# Fitting a minibinder to a dienelactone hydrolase domain

How can a small protein grip a surface where greasy side chains lie among exposed backbone groups and scattered charges? It has to cover the hydrophobic patches without stranding polar atoms away from water. That is the problem posed by the loops and helices of this target, a dienelactone hydrolase domain-containing protein from Dikarya.

Target sequence: MSQPGLSSCCASGYLHEGTPTGAVEKIANLNVYVSKPSSGSKAKSVLFISDIFGWDYPNARLLADEYAKAGFYVYVPDILDNDPVDSKYLSTICPKPEEQENPALNEGKPTINLGAWAANHGDDVTRPRVDAIVSALRADPEIKKLGAVGFCYGARYAILIGSGNNSAIDAIVANHPSMLAIPGDYANVSKPILINNGDKDNFLSLSEVDKVKAELEKNKNLVSKIVIYPGASHGFTVRGDITNEHEKATRDAAATETIAWFNQHLA

Starting minibinder, 73 residues: MSKLKLVLARYAYENEDGQKIYVGLVEVNGYFVQIYFGKEDGTWKVLDSALELSDEIEEEIVKILNSDPRLNQ

Co-folded model of the target and the binder:
Amino acid sequence: MSQPGLSSCCASGYLHEGTPTGAVEKIANLNVYVSKPSSGSKAKSVLFISDIFGWDYPNARLLADEYAKAGFYVYVPDILDNDPVDSKYLSTICPKPEEQENPALNEGKPTINLGAWAANHGDDVTRPRVDAIVSALRADPEIKKLGAVGFCYGARYAILIGSGNNSAIDAIVANHPSMLAIPGDYANVSKPILINNGDKDNFLSLSEVDKVKAELEKNKNLVSKIVIYPGASHGFTVRGDITNEHEKATRDAAATETIAWFNQHLA
Amino acid sequence: MSKLKLVLARYAYENEDGQKIYVGLVEVNGYFVQIYFGKEDGTWKVLDSALELSDEIEEEIVKILNSDPRLNQ
Repeated sequence: MSQPGLSSCCASGYLHEGTPTGAVEKIANLNVYVSKPSSGSKAKSVLFISDIFGWDYPNARLLADEYAKAGFYVYVPDILDNDPVDSKYLSTICPKPEEQENPALNEGKPTINLGAWAANHGDDVTRPRVDAIVSALRADPEIKKLGAVGFCYGARYAILIGSGNNSAIDAIVANHPSMLAIPGDYANVSKPILINNGDKDNFLSLSEVDKVKAELEKNKNLVSKIVIYPGASHGFTVRGDITNEHEKATRDAAATETIAWFNQHLA
Repeated sequence: MSKLKLVLARYAYENEDGQKIYVGLVEVNGYFVQIYFGKEDGTWKVLDSALELSDEIEEEIVKILNSDPRLNQ
């Protein structure tokens, strides 16, 4: 048993085990964490659009490595211009189900002016960064299929770039998306879409999920799948406490669904 | 006593009746909740919420929406 773990300062957030194995590259004038499959092949590539905790949050990179081990060439760009929300605010932004039901459990959590942060990270600055990286990736002839997986804030951008007649994305995975126009942002989705969502999400109710399902089903040519994870809350796919068996199981299940989706639709 | 405020809001879409619908994030007693809201008969109303809100909390949110200078010119 390691001595440092017993004497460490107070821990916040839930860092998963392992060390990221990818490397940082510059692409489209952005820092990009790149995780390569054992084959080295770019033929099935995945754009990983992070949540507000950013491209260098360790769990995000470990998840990108997991996709790479499944055979995908994974790109995690810095869409926030090195200005992520500090992970010490994770418990404030992503309350556990019991914290949503009992406000007293939130006393002592650090406060954040999320509105001020959001004002600096609107579509006018983030969408061009996402578009630039997509353009650069599609210009690479070794990339035959390009999926997009997004998380919370980044899930909205995955959905938006997978929309319209000329989308450069071949498949979408949206994990616990936030701040979308429902149904409007889903009306023009034109690529296969998987949505992973918990039933205890403070950014999306099950009744809103029903509206999303109805909207996607209006397009008879669209392949879509929505998976609901009982007991899971916002952020469960990346930021869950994996020492909790249920949180580990739901994180693992969502990763499995994502890999299966990309295996099917980037083939 | 409650620490309720509208943290951010974004125009989302216009429905069939010409009602403009907004998506917003409200801070409720130390955590955030996403809502959808719009005007009905000239007054802002909560149309949907990601979490179940008590009548008291929802009434306070409606008051905040109708007094917010960013929303009410």

All structures and binding changes here come from computational predictions for each variant, not from measurements. Each trial makes one or more swaps in the parent, the best binder so far.

## 1. I64V

The binder's Ile64 sits in its helix and has no lasting contact with the target. Should I64V be adopted, the target is predicted to be held about equally tightly. Valine makes no lasting contact either, so the missing methyl group probably matters little. The parent stays.

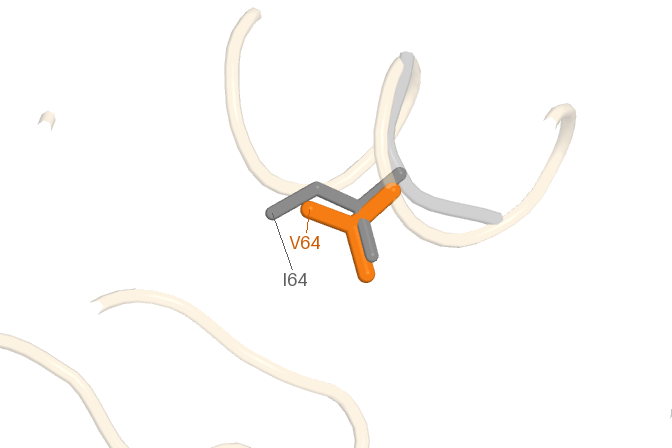
I64V, with the old side chain gray and the new one orange; target residues, blue in close-ups, are too distant to be drawn here. Throughout, dashed lines are the polar contacts of just the one model drawn; a bond that most other predictions lack is treated as absent in the text.

## 2. S49H

Ser49, on the binder's fourth strand, grazes the target's Ser205. Probably, S49H leaves the binder holding the target less tightly. Histidine only brushes target Ser205 and Glu208, and these contacts do not explain the loss. Serine is kept.

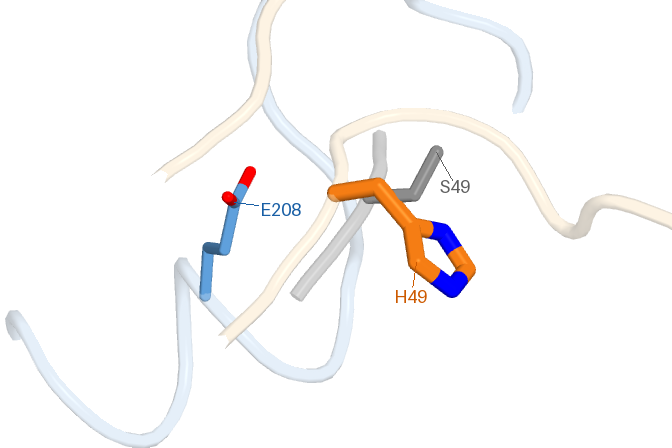
S49H beside target Glu208.

## 3. Y13L + V33Q + Q34V + A50L

Binder Tyr13 lies against target Ile182 and Pro183, while binder Val33 skims target Asn202. The binder's Gln34 hydrogen-bonds to the target backbone at Met179, Asn202 and Phe203, and its Ala50 nestles against the target loop from Asn202 to Leu204.

This set likely makes a far looser binder than the parent and is dropped. No reliable bound arrangement emerges. Valine cannot make glutamine's side-chain hydrogen bonds, and leucine may crowd the loop, but no swap is isolated.

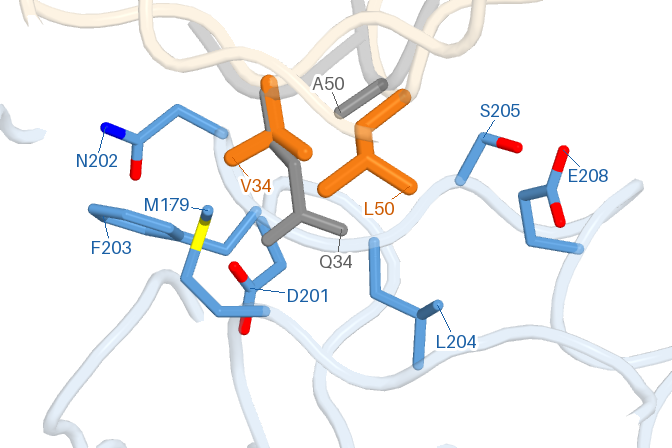
A50L and Q34V overlaid on the parent's pose, with target Met179 and Asn202 to Leu204.

## 4. Y13R + Y31F + S49N + A50M

Binder positions 13, 49 and 50 change again, joined by Tyr31, which rests on target Pro95 and Gln100 and hydrogen-bonds to the latter's backbone. The predicted verdict on this variant is a greatly impaired binder, so the parent stays.

Arg13 keeps tyrosine's contacts but brings positive charge near target Lys211. Phe31 retains only target Pro95, Asn49 makes no lasting contact, and Met50 extends to target Ser205. Binder Asn29, Asp48 and Leu51 also lose packing. Repulsion and crowding could both contribute.

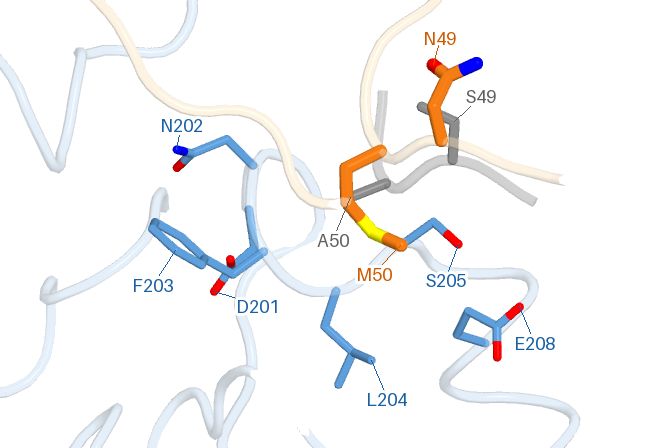
A50M and S49N with target Asp201 to Ser205 and Glu208.

## 5. Y13M + F32K + Q34F + A50N

Alongside binder Tyr13, Gln34 and Ala50, this trial replaces Phe32, whose ring reaches from the third strand to target Thr92, Ile93, Ile112 and Leu114. The variant is computed to be a far worse binder than the parent and is set aside.

Its placement on the target is uncertain. Burying lysine's charge among hydrocarbon side chains is usually costly, though the other swaps may share the blame.

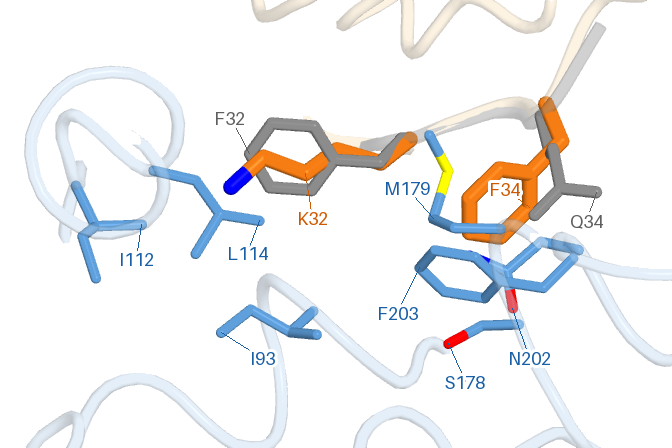
F32K and Q34F overlaid on the parent's pose, with target Ile93, Ile112, Leu114, Met179 and Phe203.

## 6. V7Q + V23L + Y36F + D48S

These swaps span the binder's four strands. Val7 touches target Leu114, and Val23 touches target Met179. Tyr36 hydrogen-bonds to the target's Leu180 backbone and leans on its Ile182 and Glu208. Asp48 forms a salt bridge with target Lys211 but also sits against the negatively charged Glu208.

My read on this set is a probable gain in affinity, and it becomes the parent. Gln7 now hydrogen-bonds to the target backbone at Ile112 and Leu114, while Leu23 and Phe36 still cover target Met179 and Ile182, respectively. Ser48 gives up the salt bridge but removes the like-charge pairing. That relief may help, as may added packing by binder Arg10, Leu25 and Tyr31, but the credit belongs to the set.

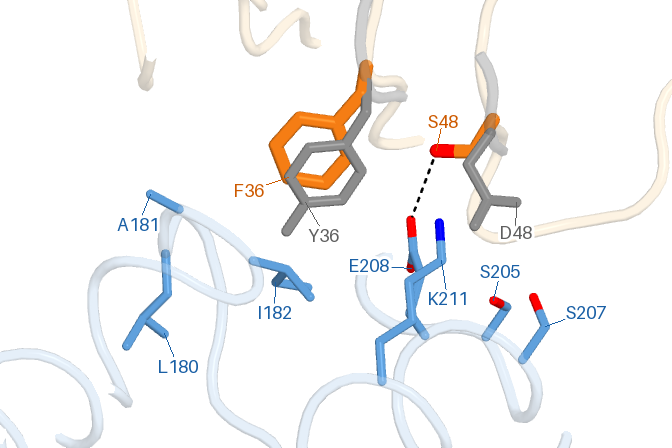
Y36F and D48S with target Leu180, Ile182, Glu208 and Lys211.

## 7. Y31F

In this parent, Tyr31 contacts target Thr92, Pro95, Gln100 and Asn106, still bonding to the Gln100 backbone. Should Y31F be adopted, the expected grip on the target is about the same. Phenylalanine loses the hydrogen bond but keeps the packing, suggesting that the hydroxyl is dispensable. The parent retains tyrosine.

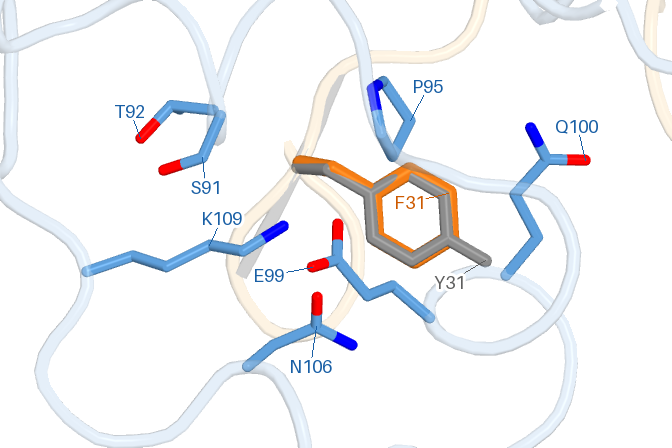
Y31F among target Thr92, Pro95, Gln100 and Asn106.

## 8. L8G + R10E + E27D + Y31D

Binder Leu8 and Arg10 both lie against target Met179, with the arginine also near target Arg156. Binder Glu27 grazes target Thr111, and Tyr31 covers the patch around target Pro95. Probably, these swaps leave the binder holding on far less tightly, and they are discarded.

No dependable complex is predicted. Stripping away a leucine side chain and an aromatic ring may outweigh any benefit of reversing the charge near Arg156.

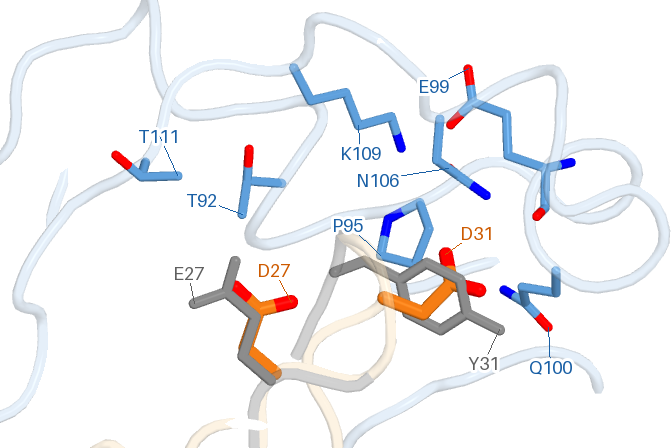
Y31D and E27D overlaid on the parent's pose, with target Pro95, Gln100 and Thr111.

## 9. W44Y

Trp44, on the binder's fourth strand, makes no sustained contact with the target. W44Y likely makes the binder neither tighter nor looser than the parent. Tyrosine also stays clear of the interface, which presumably explains the indifference. Tryptophan remains.

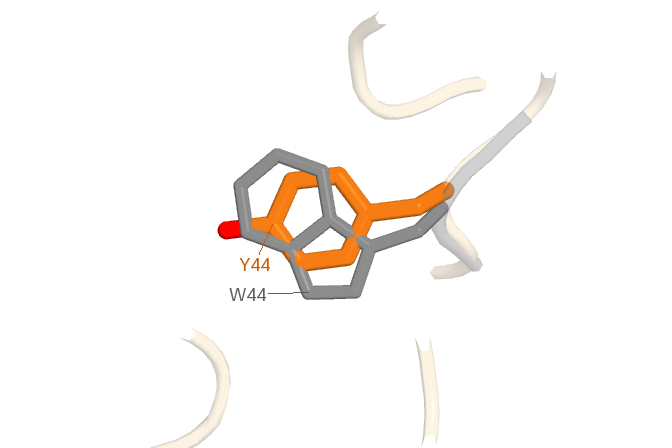
W44Y, with no target residue near enough to draw.

## 10. Y13E

Tyr13, on the binder's first strand, covers target Ala181, Ile182 and Pro183 and hydrogen-bonds to the Ile182 backbone. The computed verdict on Y13E is an improved binder, and the swap is carried forward.

Glu13 keeps the contact with target Ala181 and bonds to the backbone of target Gly184, while binder Gln34 loses its packing against target Met179. A carboxylate is a good partner for a backbone NH, so this spot may reward a well-placed acceptor more than a broad ring.

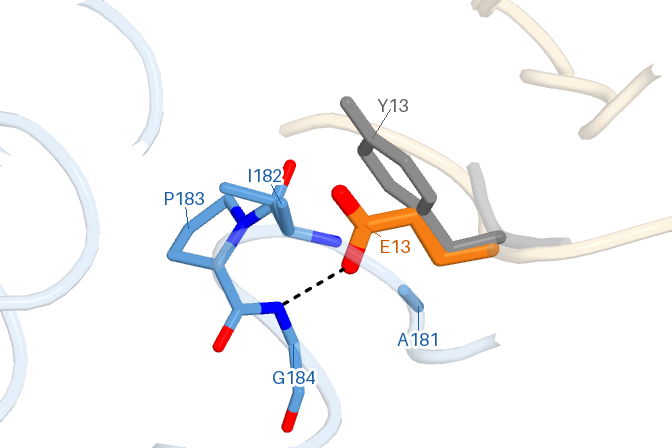
Y13E alongside target Ala181 to Gly184.

## 11. R10I + A12T + G30Q + A50I

Binder Arg10 and Ala12 touch target Met179 and Ala181, respectively. In the binder's loops, Gly30 skims target Thr92, Asn106 and Lys109, and Ala50 meets target Asn202 to Leu204. This variant is predicted to bind far worse than the parent, which stays.

It cannot be placed with confidence. Three small residues grow at once, so crowding is a plausible cause.

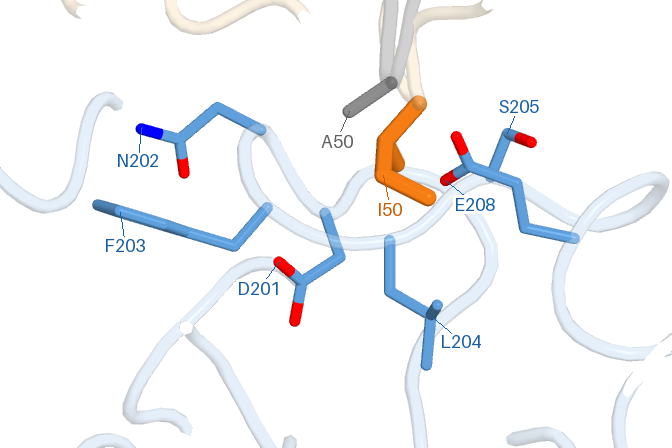
A50I overlaid on the parent's pose, with target Asp201 to Ser205.

## 12. F36L

Phe36, on the binder's third strand, now rests against both Ile182 and Glu208 of the target. My read on F36L is a probable loss in affinity, so phenylalanine stays.

Leucine reaches only Ile182, and binder Tyr31 and Phe32 lose contacts with target Thr92. Binder Ser48 gains packing on Glu208, apparently too little to compensate. An aromatic ring may span this surface better than a branched chain.

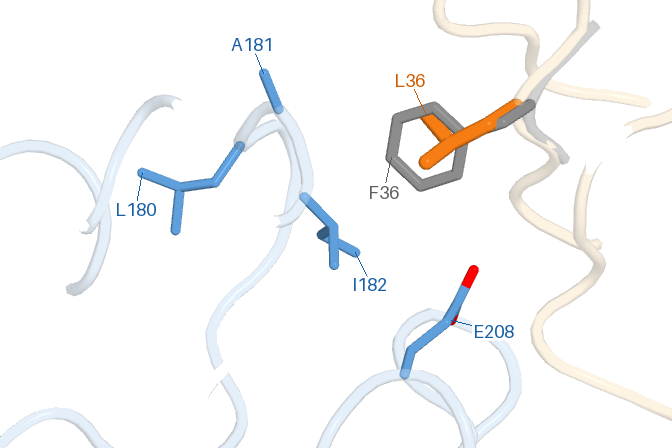
F36L with target Leu180, Ala181, Ile182 and Glu208.

## 13. A12Y + E13M + Y31F + A50Q

Binder Ala12 and Glu13 both touch target Ala181, with the glutamate also bonding to target Gly184. The binder's Tyr31 and Ala50 occupy their patches around target Pro95 and Phe203. Should this set be adopted, the target is expected to be held far more weakly, so it is left behind.

There is no trustworthy pose to inspect. Y31F alone is neutral in an earlier parent, which points suspicion toward the other three swaps.

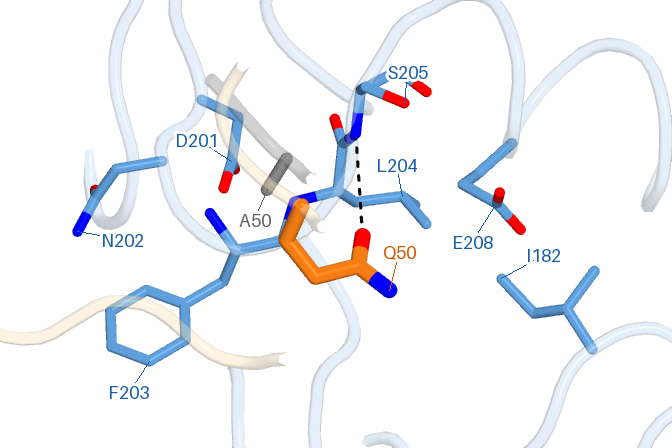
A50Q with target Ile182, Asp201 to Ser205 and Glu208.

## 14. Q7T

Gln7, on the binder's first strand, hydrogen-bonds to the target backbone at Ile112, Leu114 and Gly115. Probably, Q7T leaves the binder holding about as tightly as before, and the parent is unchanged.

Threonine merely brushes Gly115, and binder Tyr31 and Phe32 lose contacts with target Thr92. Glutamine's bonds may add little net benefit, perhaps because they only replace bonds to water. The Thr92 contacts also look less likely to explain the F36L result.

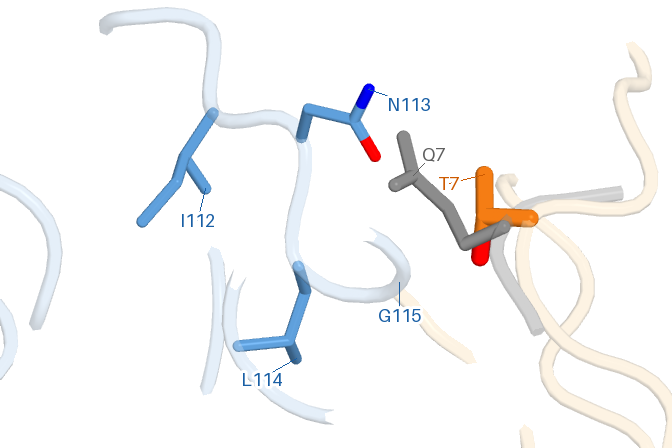
Q7T beside target Ile112 to Gly115.

## 15. L8F + E13S + L25H + E27Q

On the binder's first strand, Leu8 touches target Met179 and Glu13 bonds to target Gly184. On its second, Leu25 bridges target Leu114 and Phe203, and Glu27 grazes target Thr111. These swaps likely make a much looser binder than the parent and are not kept.

Phe8 adds contact with target Ala118, and Gln27 remains peripheral. Ser13 loses the Gly184 bond, while His25 trades target Leu114 for Met179. The missing bond and a polar ring in greasy surroundings are both plausible costs.

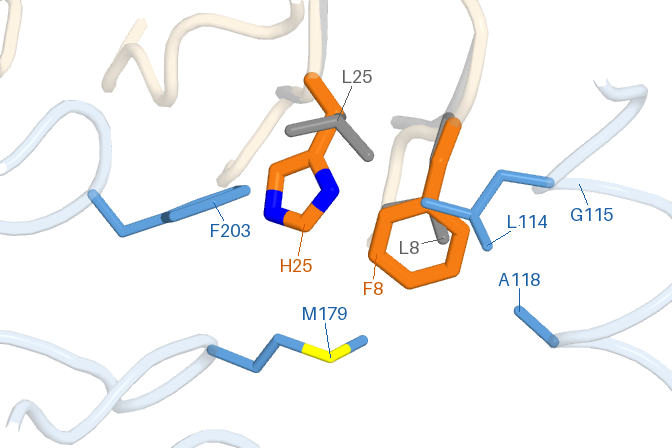
L25H and L8F with target Leu114, Ala118, Met179 and Phe203.

## 16. A12I + G30H + Q34F + S48K

Binder Ala12 touches target Ala181, and Gly30 lies near target Asn106. The binder's Gln34 bonds to the target's loop backbones, and its Ser48 now hydrogen-bonds to target Glu208. The modelled verdict is a severely impaired binder, and the parent stays.

No convincing binding geometry appears. Every set replacing Gln34 fares badly, which hints that its amide matters without isolating it.

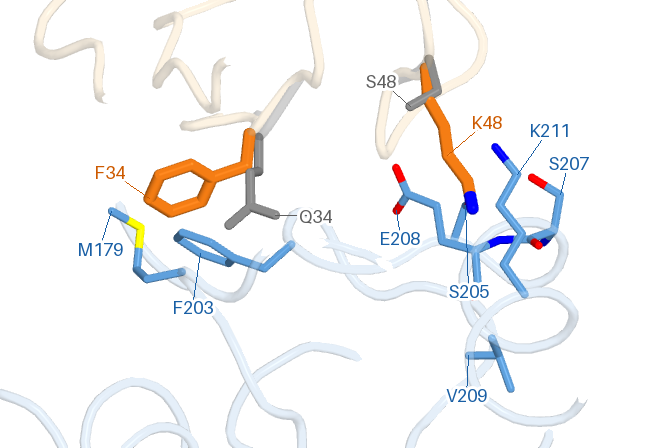
Q34F and S48K overlaid on the parent's pose, with target Met179, Phe203, Glu208 and Lys211.

## 17. A50K

Binder Ala50, tucked against target Asn202, Phe203 and Leu204, now changes alone. The A50K variant is predicted to be a far worse binder than the parent, so alanine stays.

Lysine reaches target Asp201 and Ser205 but loses Phe203, and neighbouring binder Leu51 loses its hold on target Gln100 and Asn202. A long side chain probably pries the loops apart, consistent with the poor predictions for every set that enlarges position 50.

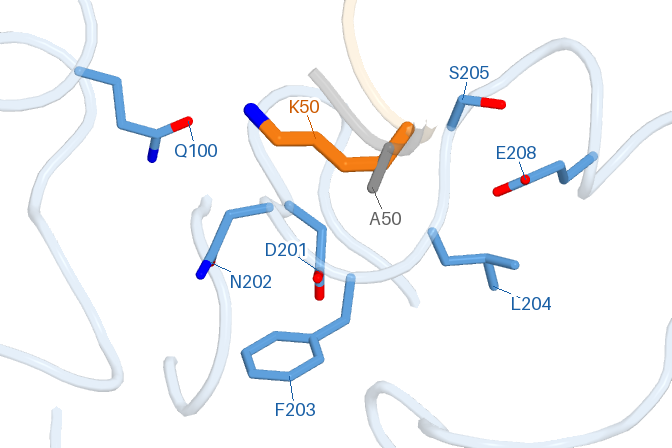
A50K with target Gln100 and Asp201 to Ser205.

## The resulting design

The best design comes from trial 10 and carries V7Q + Y13E + V23L + Y36F + D48S. It is predicted to bind far better than the start, with a confidently modelled interface.

Final sequence: MSKLKLQLARYAEENEDGQKIYLGLVEVNGYFVQIFFGKEDGTWKVLSSALELSDEIEEEIVKILNSDPRLNQ

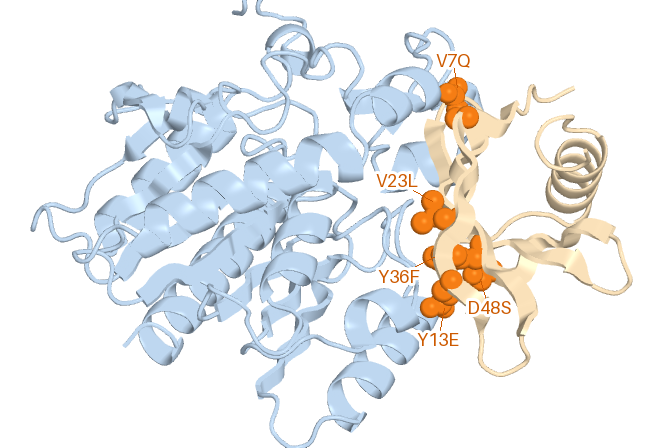
The whole final complex, with the target pale blue, the binder pale orange and the changed side chains as orange spheres.

## What this target wants

The predictions favor a binder with a largely hydrophobic face: leucines at 8, 23 and 25 over target Met179, Leu114 and Phe203, and Phe32 among target Ile93, Ile112 and Leu114, though none of these is tested alone. Single swaps support tyrosine or phenylalanine at binder position 31, and phenylalanine over leucine at 36.

The favored polar residues are binder Glu13, reaching the target's Gly184 backbone, and, on evidence from combined swaps, binder Gln34 and a small neutral residue at 48 beside target Glu208. Binder positions 7, 44 and 64 tolerate the single swaps tried.

Above all, the predictions favor keeping binder position 50 as small as alanine. They argue against histidine at 49 and, more tentatively, against putting charged or polar groups in place of the hydrophobic side chains at 25, 31 and 32.